Scientist: How does a binder cover a site where greasy aromatic rings lie among charged side chains? The target is an Immunity protein 35 domain-containing protein from Actinomycetes.

Target sequence: MMSDFLMATSGESLELLEAIADEMVSQFSLARAEAVARINDHWRGQDLSSENEVILHEDEYYWALWIYYGGKVRDWNPGADRSAWVPRSTPSRDSGCWTIEVD

Starting minibinder: PPEEFVFKLSELTEAEVLALLREAGARGKIELVIERPDPNDPNDFGKIRVTDGDGNSYVFVLEDEEDMRLFQRAYNAFLAEEKAAQ

Structure prediction before any mutation:
């Protein structure tokens, strides 16, 4: 069936990608379409279907922050003040990363 | 005694990382851990630690987000090779 994620996935990695999107929506107040686009932008061209896939070694909190800040995460404390941090820019609308319609 | 080898991913190619993973895998089943940064080190963005069956550590330093993707590609190739050899 059709998936909103551009990468090949397993059942486990798909569940994680969905959780990452949910965490990005909650943590950064993004529309889900943008959260999914950012996930697609980060992992484009990767195959995430392996049973021992690297991404399964961390949780959705880790990957949401990693993706949103482009890997520039120095303080993982949930209470950290990140107001001065610059997130990775929003993927271009013509990048192919936007698999969900935004209204 | 167990050794620790440290590598900057920004200085390695995918093929070089794969070669290191093969070296580690030749010494038993490897374990992988993503280590979060030490908040007291302003240049630490985390590490990927691969431990071999003899307890040696191959530590891959992360300096930007592309380093993670490079490591993922090499690791996936390593897993594919191990599966094919079974």
């Amino acid at each position: 069936m059709m998936s909103d994620f551009l990468m090949a996935t397993s059942g486990e990695s798909l569940e994680l990608l969905e959780a990452i999107a949910d965490e990005m929506v909650s943590q950064f107040s993004l529309a889900r379409a943008e959260a999914v686009a950012r996930i697609n932008d980060h992992w484009r061209g990767q195959d995430l279907s392996s049973e021992n896939e690297v991404i399964l070694h961390e949780d959705e909190y880790y990957w949401a922050l990693w993706i949103y800040y482009g890997g520039k995460v120095r303080d993982w404390n949930p209470g950290a003040d990140r107001s001065a941090w610059v997130p990775r820019s929003t993927p271009s609308r013509d990048s192919g990363c936007w698999t969900i319609e935004v209204d | 005694p167990p050794e620790e080898f440290v590598f900057k991913l920004s200085e390695l190619t995918e093929a070089e990382v794969l070669a290191l993973l093969r070296e580690a895998g030749a010494r038993g089943k490897i374990e992988l851990v993503i280590e979060r940064p030490d908040p007291n080190d302003p240049n630490d963005f985390g590490k990927i630690r691969v431990t071999d069956g003899d307890g040696n550590s191959y530590v891959f330093v992360l300096e930007d987000e592309e380093d993670m993707r490079l490591f993922q590609r090499a690791y996936n190739a390593f897993l594919a090779e191990e599966k094919a050899a079974q």

Colleague: It has to bury the rings while leaving the charges with partners or water. All structures and outcomes here are computed, with no experiment behind them.

Scientist: Would R36P in the binder change how it holds the target?

Colleague: No, predicted binding is essentially unchanged, so the starting design stays. The binder's loop residue Arg36 forms salt bridges with target Glu58 and Asp59 and lies against Tyr62 and Trp76. Proline gives all that up, while binder Glu65 gains a hydrogen bond to target His42. The contacts don't readily explain the tie.

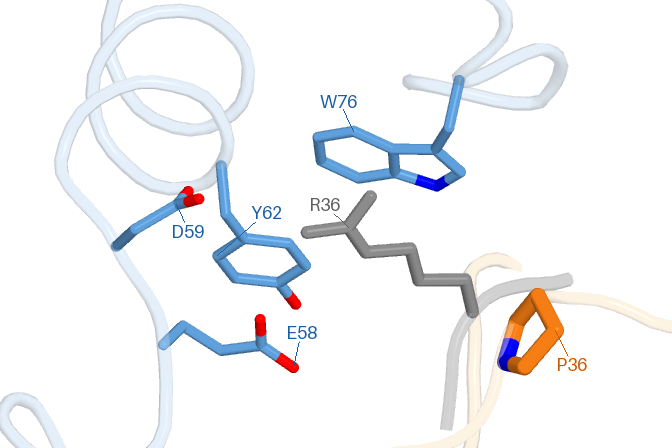
R36P, with the old side chain gray, the new one orange, and target Glu58, Asp59, Tyr62 and Trp76 blue. Only one of the repeated predictions is pictured each time, with dashes for its possible hydrogen bonds; some don't hold up in repeat predictions, and the text doesn't count them.

Scientist: Can the M68F mutant out-bind the starting design?

Colleague: No, it is predicted to fall far short. Met68, on the binder's second helix, nestles against target Tyr62, Trp63 and Trp66. Phenylalanine trades Tyr62 for Val54, and binder Ile34 and Leu62 lose their tryptophan contacts. A rigid ring probably fits here less well than flexible methionine.

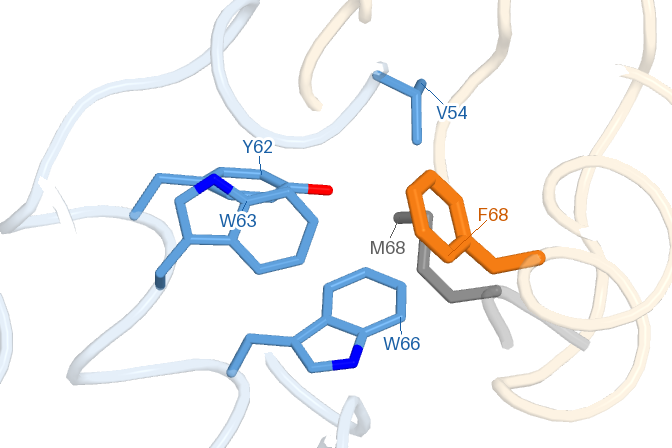
M68F with target Val54, Tyr62, Trp63 and Trp66.

Scientist: Is L32I with N43D and E65A a gain, a loss or neutral?

Colleague: A predicted loss. Binder Ile32 gains a backbone hydrogen bond to target His57, and binder position 43 still only grazes target Arg74. Binder Ala65 lacks glutamate's salt bridge to target Arg88 and its contact with Trp66, while binder Asp41 and Asp44 lose their backbone bonds to Arg74. No single mutation can be blamed.

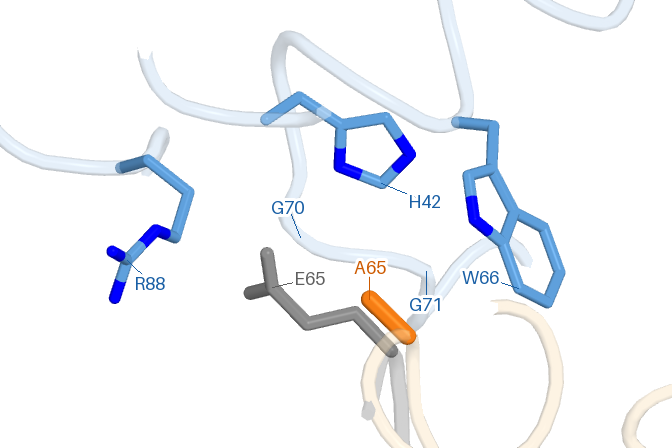
E65A with target His42, Trp66, Gly70 and Arg88.

Scientist: Suppose F45Y, E63D and E65G were present. Would the binder be poorer?

Colleague: Yes, poorer in the prediction. Binder Tyr45 touches target Lys72 and Arg74 as phenylalanine does, but binder Asp63 loses the backbone hydrogen bond to Lys72. Binder Gly65 bonds to the backbone of target Gly70 and gives up Trp66 and Arg88. Both mutants lacking Glu65 fare worse, which suggests it matters, though neither isolates it.

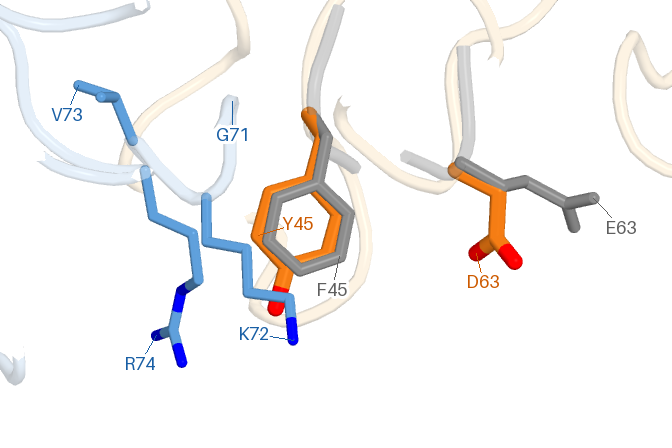
F45Y and E63D with target Gly71, Lys72, Val73 and Arg74.

Scientist: Would L62M make any difference to binding?

Colleague: Yes, it is modelled as weaker. Either side chain reaches from this binder loop to target Trp66, but with methionine, binder Pro37 and Phe45 slip off target Arg74 and Lys72, respectively. The longer chain may displace nearby loops.

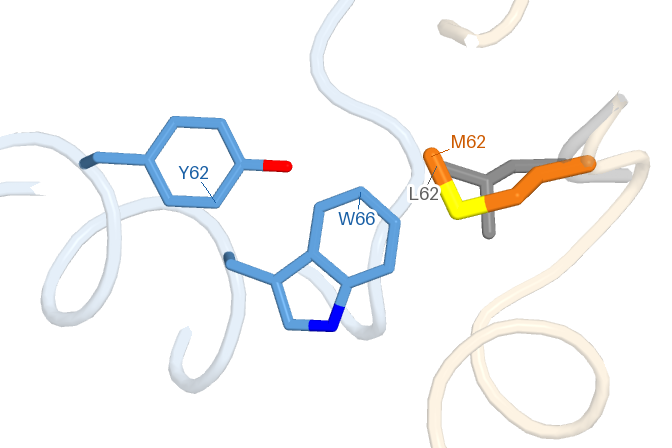
L62M with target Tyr62 and Trp66.

Scientist: Can R69L beat the starting design?

Colleague: Yes, it is predicted to, and it becomes the best design so far. On the binder's second helix, Arg69 hydrogen-bonds to target His42 and touches Gln46. Leucine simply rests against His42, which now hydrogen-bonds to binder Glu65. A compact nonpolar neighbour may suit that ring better, even though binder Gln72 and Asn76 lose their bonds to target Glu53.

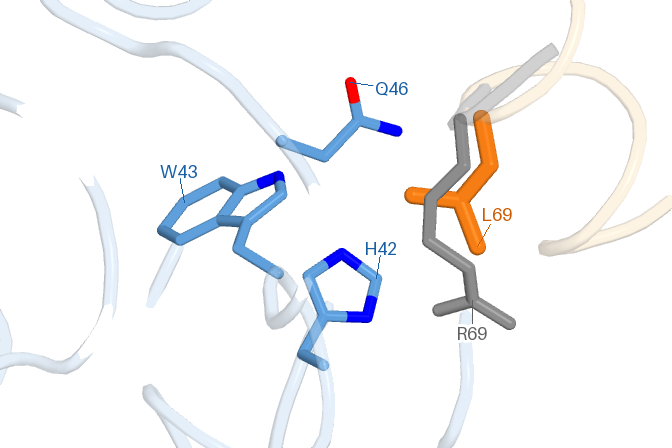
R69L with target His42, Trp43 and Gln46.

Scientist: With Leu69 carried forward, how would you label G46P?

Colleague: A computed gain, and it is kept. Binder Gly46 makes no lasting contact, whereas proline sits against target Trp66 and Trp76, although binder Met68 leaves target Tyr62. Proline offers the tryptophans a nonpolar surface and may also stiffen the loop.

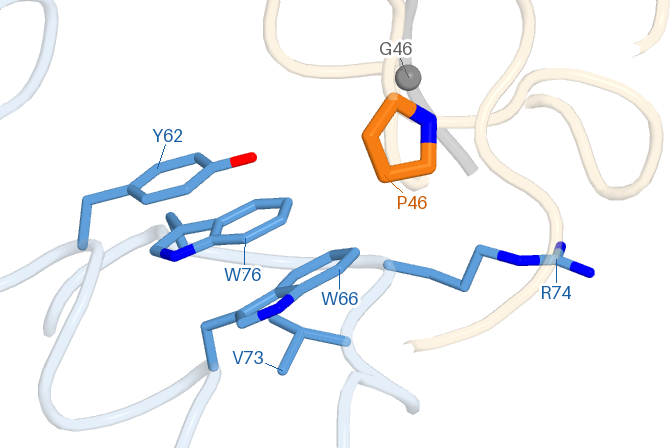
G46P with target Tyr62, Trp66 and Trp76.

Scientist: Suppose P42E were added. Would binding suffer?

Colleague: No, it is expected to be about as good, and the mutation is not kept. This binder loop position hydrogen-bonds to target Arg74 through its backbone, which either residue can supply.

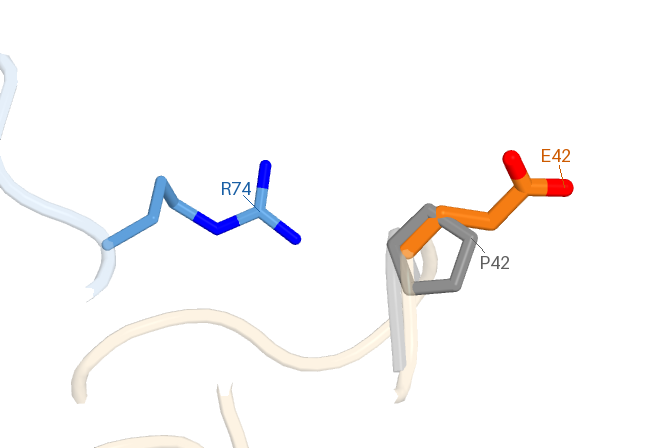
P42E with target Arg74.

Scientist: Would R36F bind any differently from the best design so far?

Colleague: Yes, far more weakly by prediction. Phenylalanine still touches target Glu58, Tyr62 and Trp76, but cannot form the salt bridges to Glu58 and Asp59. Binder Pro46 also comes off Trp76, and binder Ile34 off target Trp63. In this design, a ring seems a poor substitute for a positive charge beside those acids.

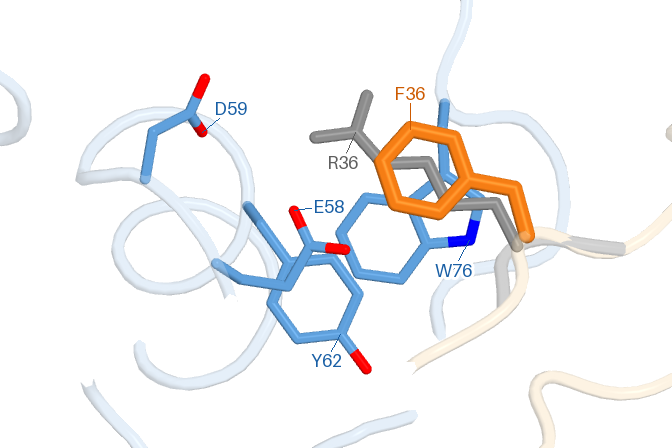
R36F with target Glu58, Asp59, Tyr62 and Trp76.

Scientist: Can L79N out-bind the best design so far?

Colleague: No, the prediction is a tie, so leucine stays. Leu79, on the binder's second helix, leans on target Asn52, while asparagine only brushes Ser50 and Asn52. That contact appears to contribute little.

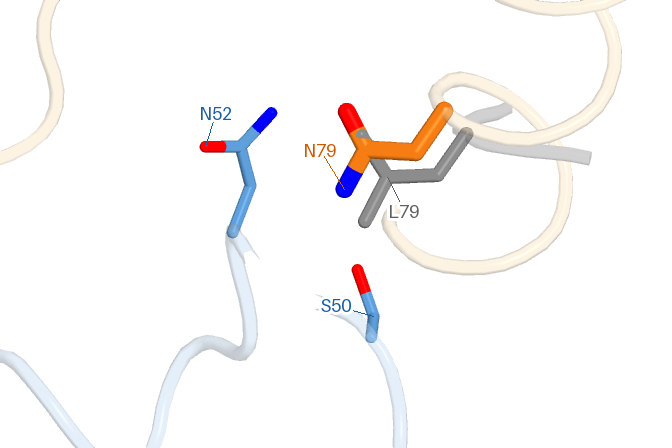
L79N with target Ser50 and Asn52.

Scientist: Is E63P a gain, a loss or neutral?

Colleague: A modelled loss. Binder Glu63 now only skims target Lys72, and proline makes no stable contact. Binder Pro46 also loses target Trp76, so the cost may be indirect, through a constrained loop backbone.

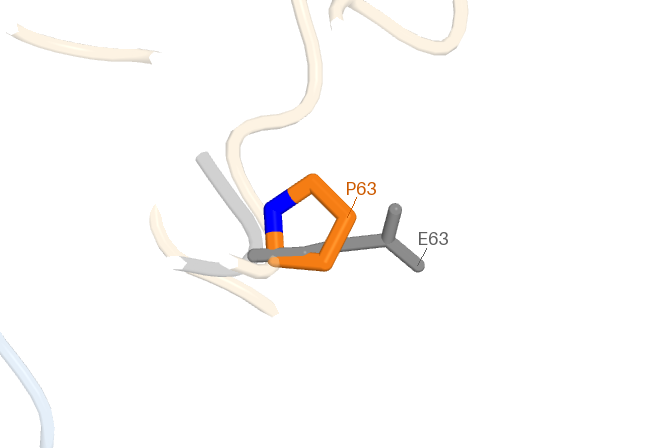
E63P, with no target residue near enough to be drawn.

Scientist: Suppose P1G, P42E and L62V came together. Would that make a poorer binder?

Colleague: No, a better one by prediction, and all three are carried forward. Binder position 1 stays off the target, and binder Glu42 keeps the backbone bond to target Arg74. Binder Val62 meets target Trp66 as leucine does, while binder Pro46 loses that ring. P42E alone is neutral, and a shorter side chain at 62 may fit better, but the contacts don't explain the gain or separate L62V from P1G.

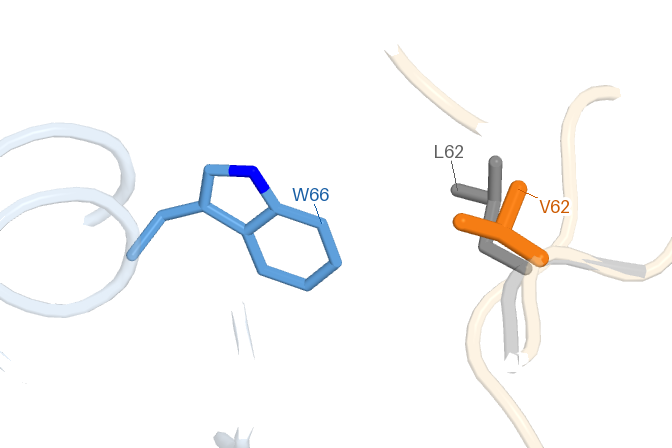
L62V with target Trp66.

Scientist: Would P37Y alter binding?

Colleague: Yes, it is predicted to be much weaker. Binder Pro37 lies against target Arg74 and Trp76. Tyrosine keeps those contacts and adds hydrogen bonds to the target backbone at Val73 and Arg74. However, binder Asp41 and Glu42 lose their backbone bonds to Arg74, and binder Phe45 leaves it too. The larger ring probably disrupts the loop's hold on that arginine.

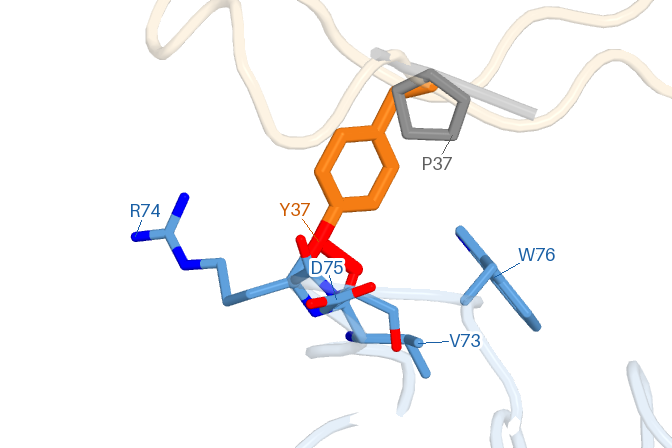
P37Y with target Val73, Arg74, Asp75 and Trp76.

Scientist: Can R36P, made in the present background, beat the best design so far?

Colleague: No, its computed binding falls far short. The salt bridges to target Glu58 and Asp59 vanish, and proline scarcely reaches Trp76. Binder Pro37 and Pro46 also lose Trp76, and binder Phe45 loses target Arg74. Since the same mutation is neutral in the starting design, Arg36 seems to matter more after the intervening changes, perhaps by supporting the packing around Trp76.

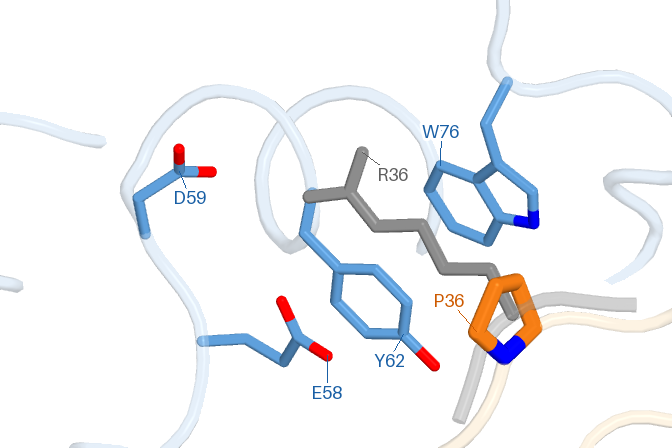
R36P with target Glu58, Asp59, Tyr62 and Trp76.

Scientist: How would you label the reversal E42P?

Colleague: Neutral in the prediction, so glutamate stays. Proline here loses the backbone bond to target Arg74 without evident cost, suggesting that this bond is dispensable.

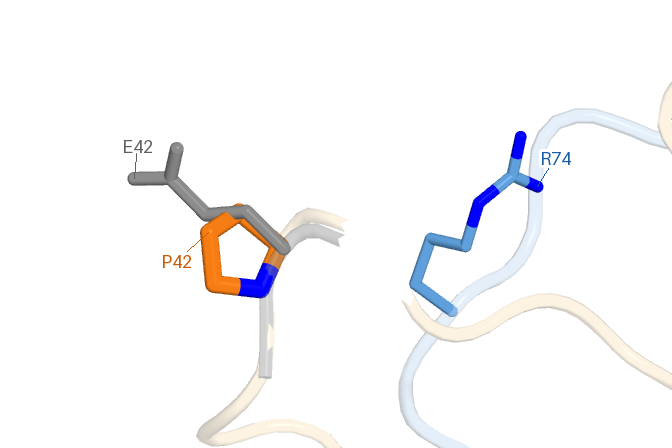
E42P with target Arg74.

Scientist: Suppose it were E42D. Would the binder be worse?

Colleague: No, it is modelled as about equally good, and glutamate again stays. The shorter acid keeps the backbone bond to target Arg74, consistent with the side chain mattering little here.

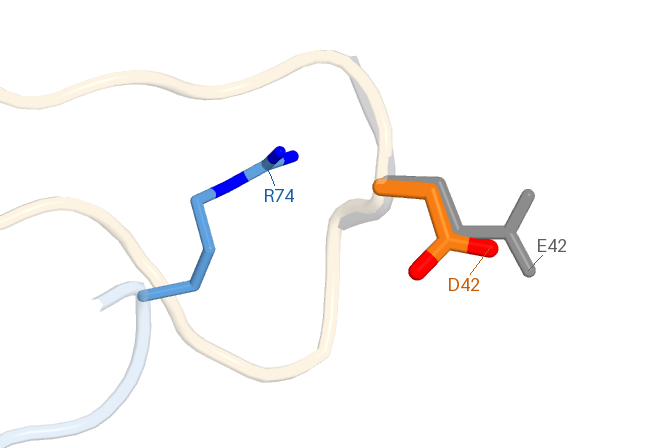
E42D with target Arg74.

Scientist: Would Q72R change the binder's hold?

Colleague: No, predicted binding is much the same, and it is not adopted. Gln72, on the binder's second helix, hydrogen-bonds to target Trp43. Arginine instead bonds to target Gln46 and forms a salt bridge with Glu53, and both side chains touch Val54. Meanwhile binder Leu69 leaves target His42, and binder Asn76 loses its bond to target Asp47. The gains and losses plausibly cancel.

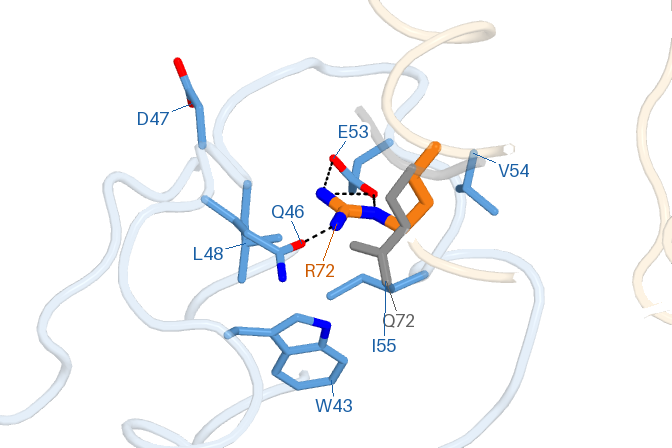
Q72R with target Trp43, Gln46, Asp47, Glu53 and Val54.

Scientist: Which design is best overall?

Colleague: The one carrying P1G, P42E, G46P, L62V and R69L. It is predicted to bind far better than the start, with a confidently modelled interface.

Final sequence: GPEEFVFKLSELTEAEVLALLREAGARGKIELVIERPDPNDENDFPKIRVTDGDGNSYVFVVEDEEDMLLFQRAYNAFLAEEKAAQ

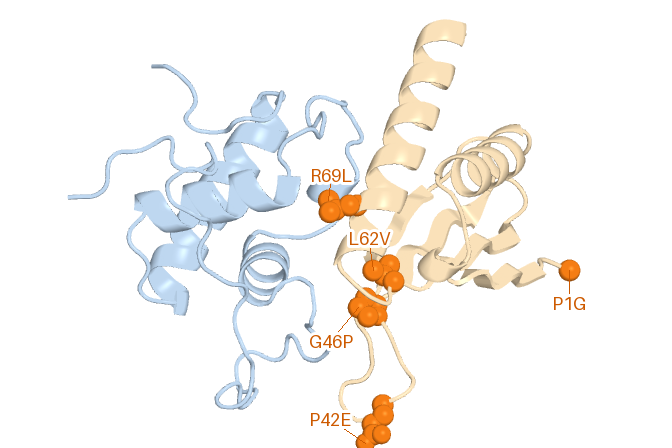
The final complex, with the target pale blue, the binder pale orange, and side chains that differ from the start as orange spheres.

Scientist: What does this target want from a binder?

Colleague: The predictions favor modestly sized nonpolar side chains against its rings: binder Pro37 and Pro46 on target Trp76, binder Met68 on target Trp63 and Trp66, and binder Leu69 on target His42. Binder Val62 also meets Trp66, though its benefit is not isolated. Around these, they favor complementary charges, with binder Arg36 at target Glu58 and Asp59, and probably binder Glu65 at target Arg88. The binder's loop backbone holds target Arg74. Binder Ile34 on target Tyr62 and Trp63, and binder Phe71 and Tyr75 on target Val54, add packing that no mutation tests directly.

Binder positions 42, 72 and 79 tolerate the substitutions tried. The predictions disfavor aromatic rings at binder positions 36, 37 and 68, methionine at 62, proline at 63 and, in the improved design, proline at 36.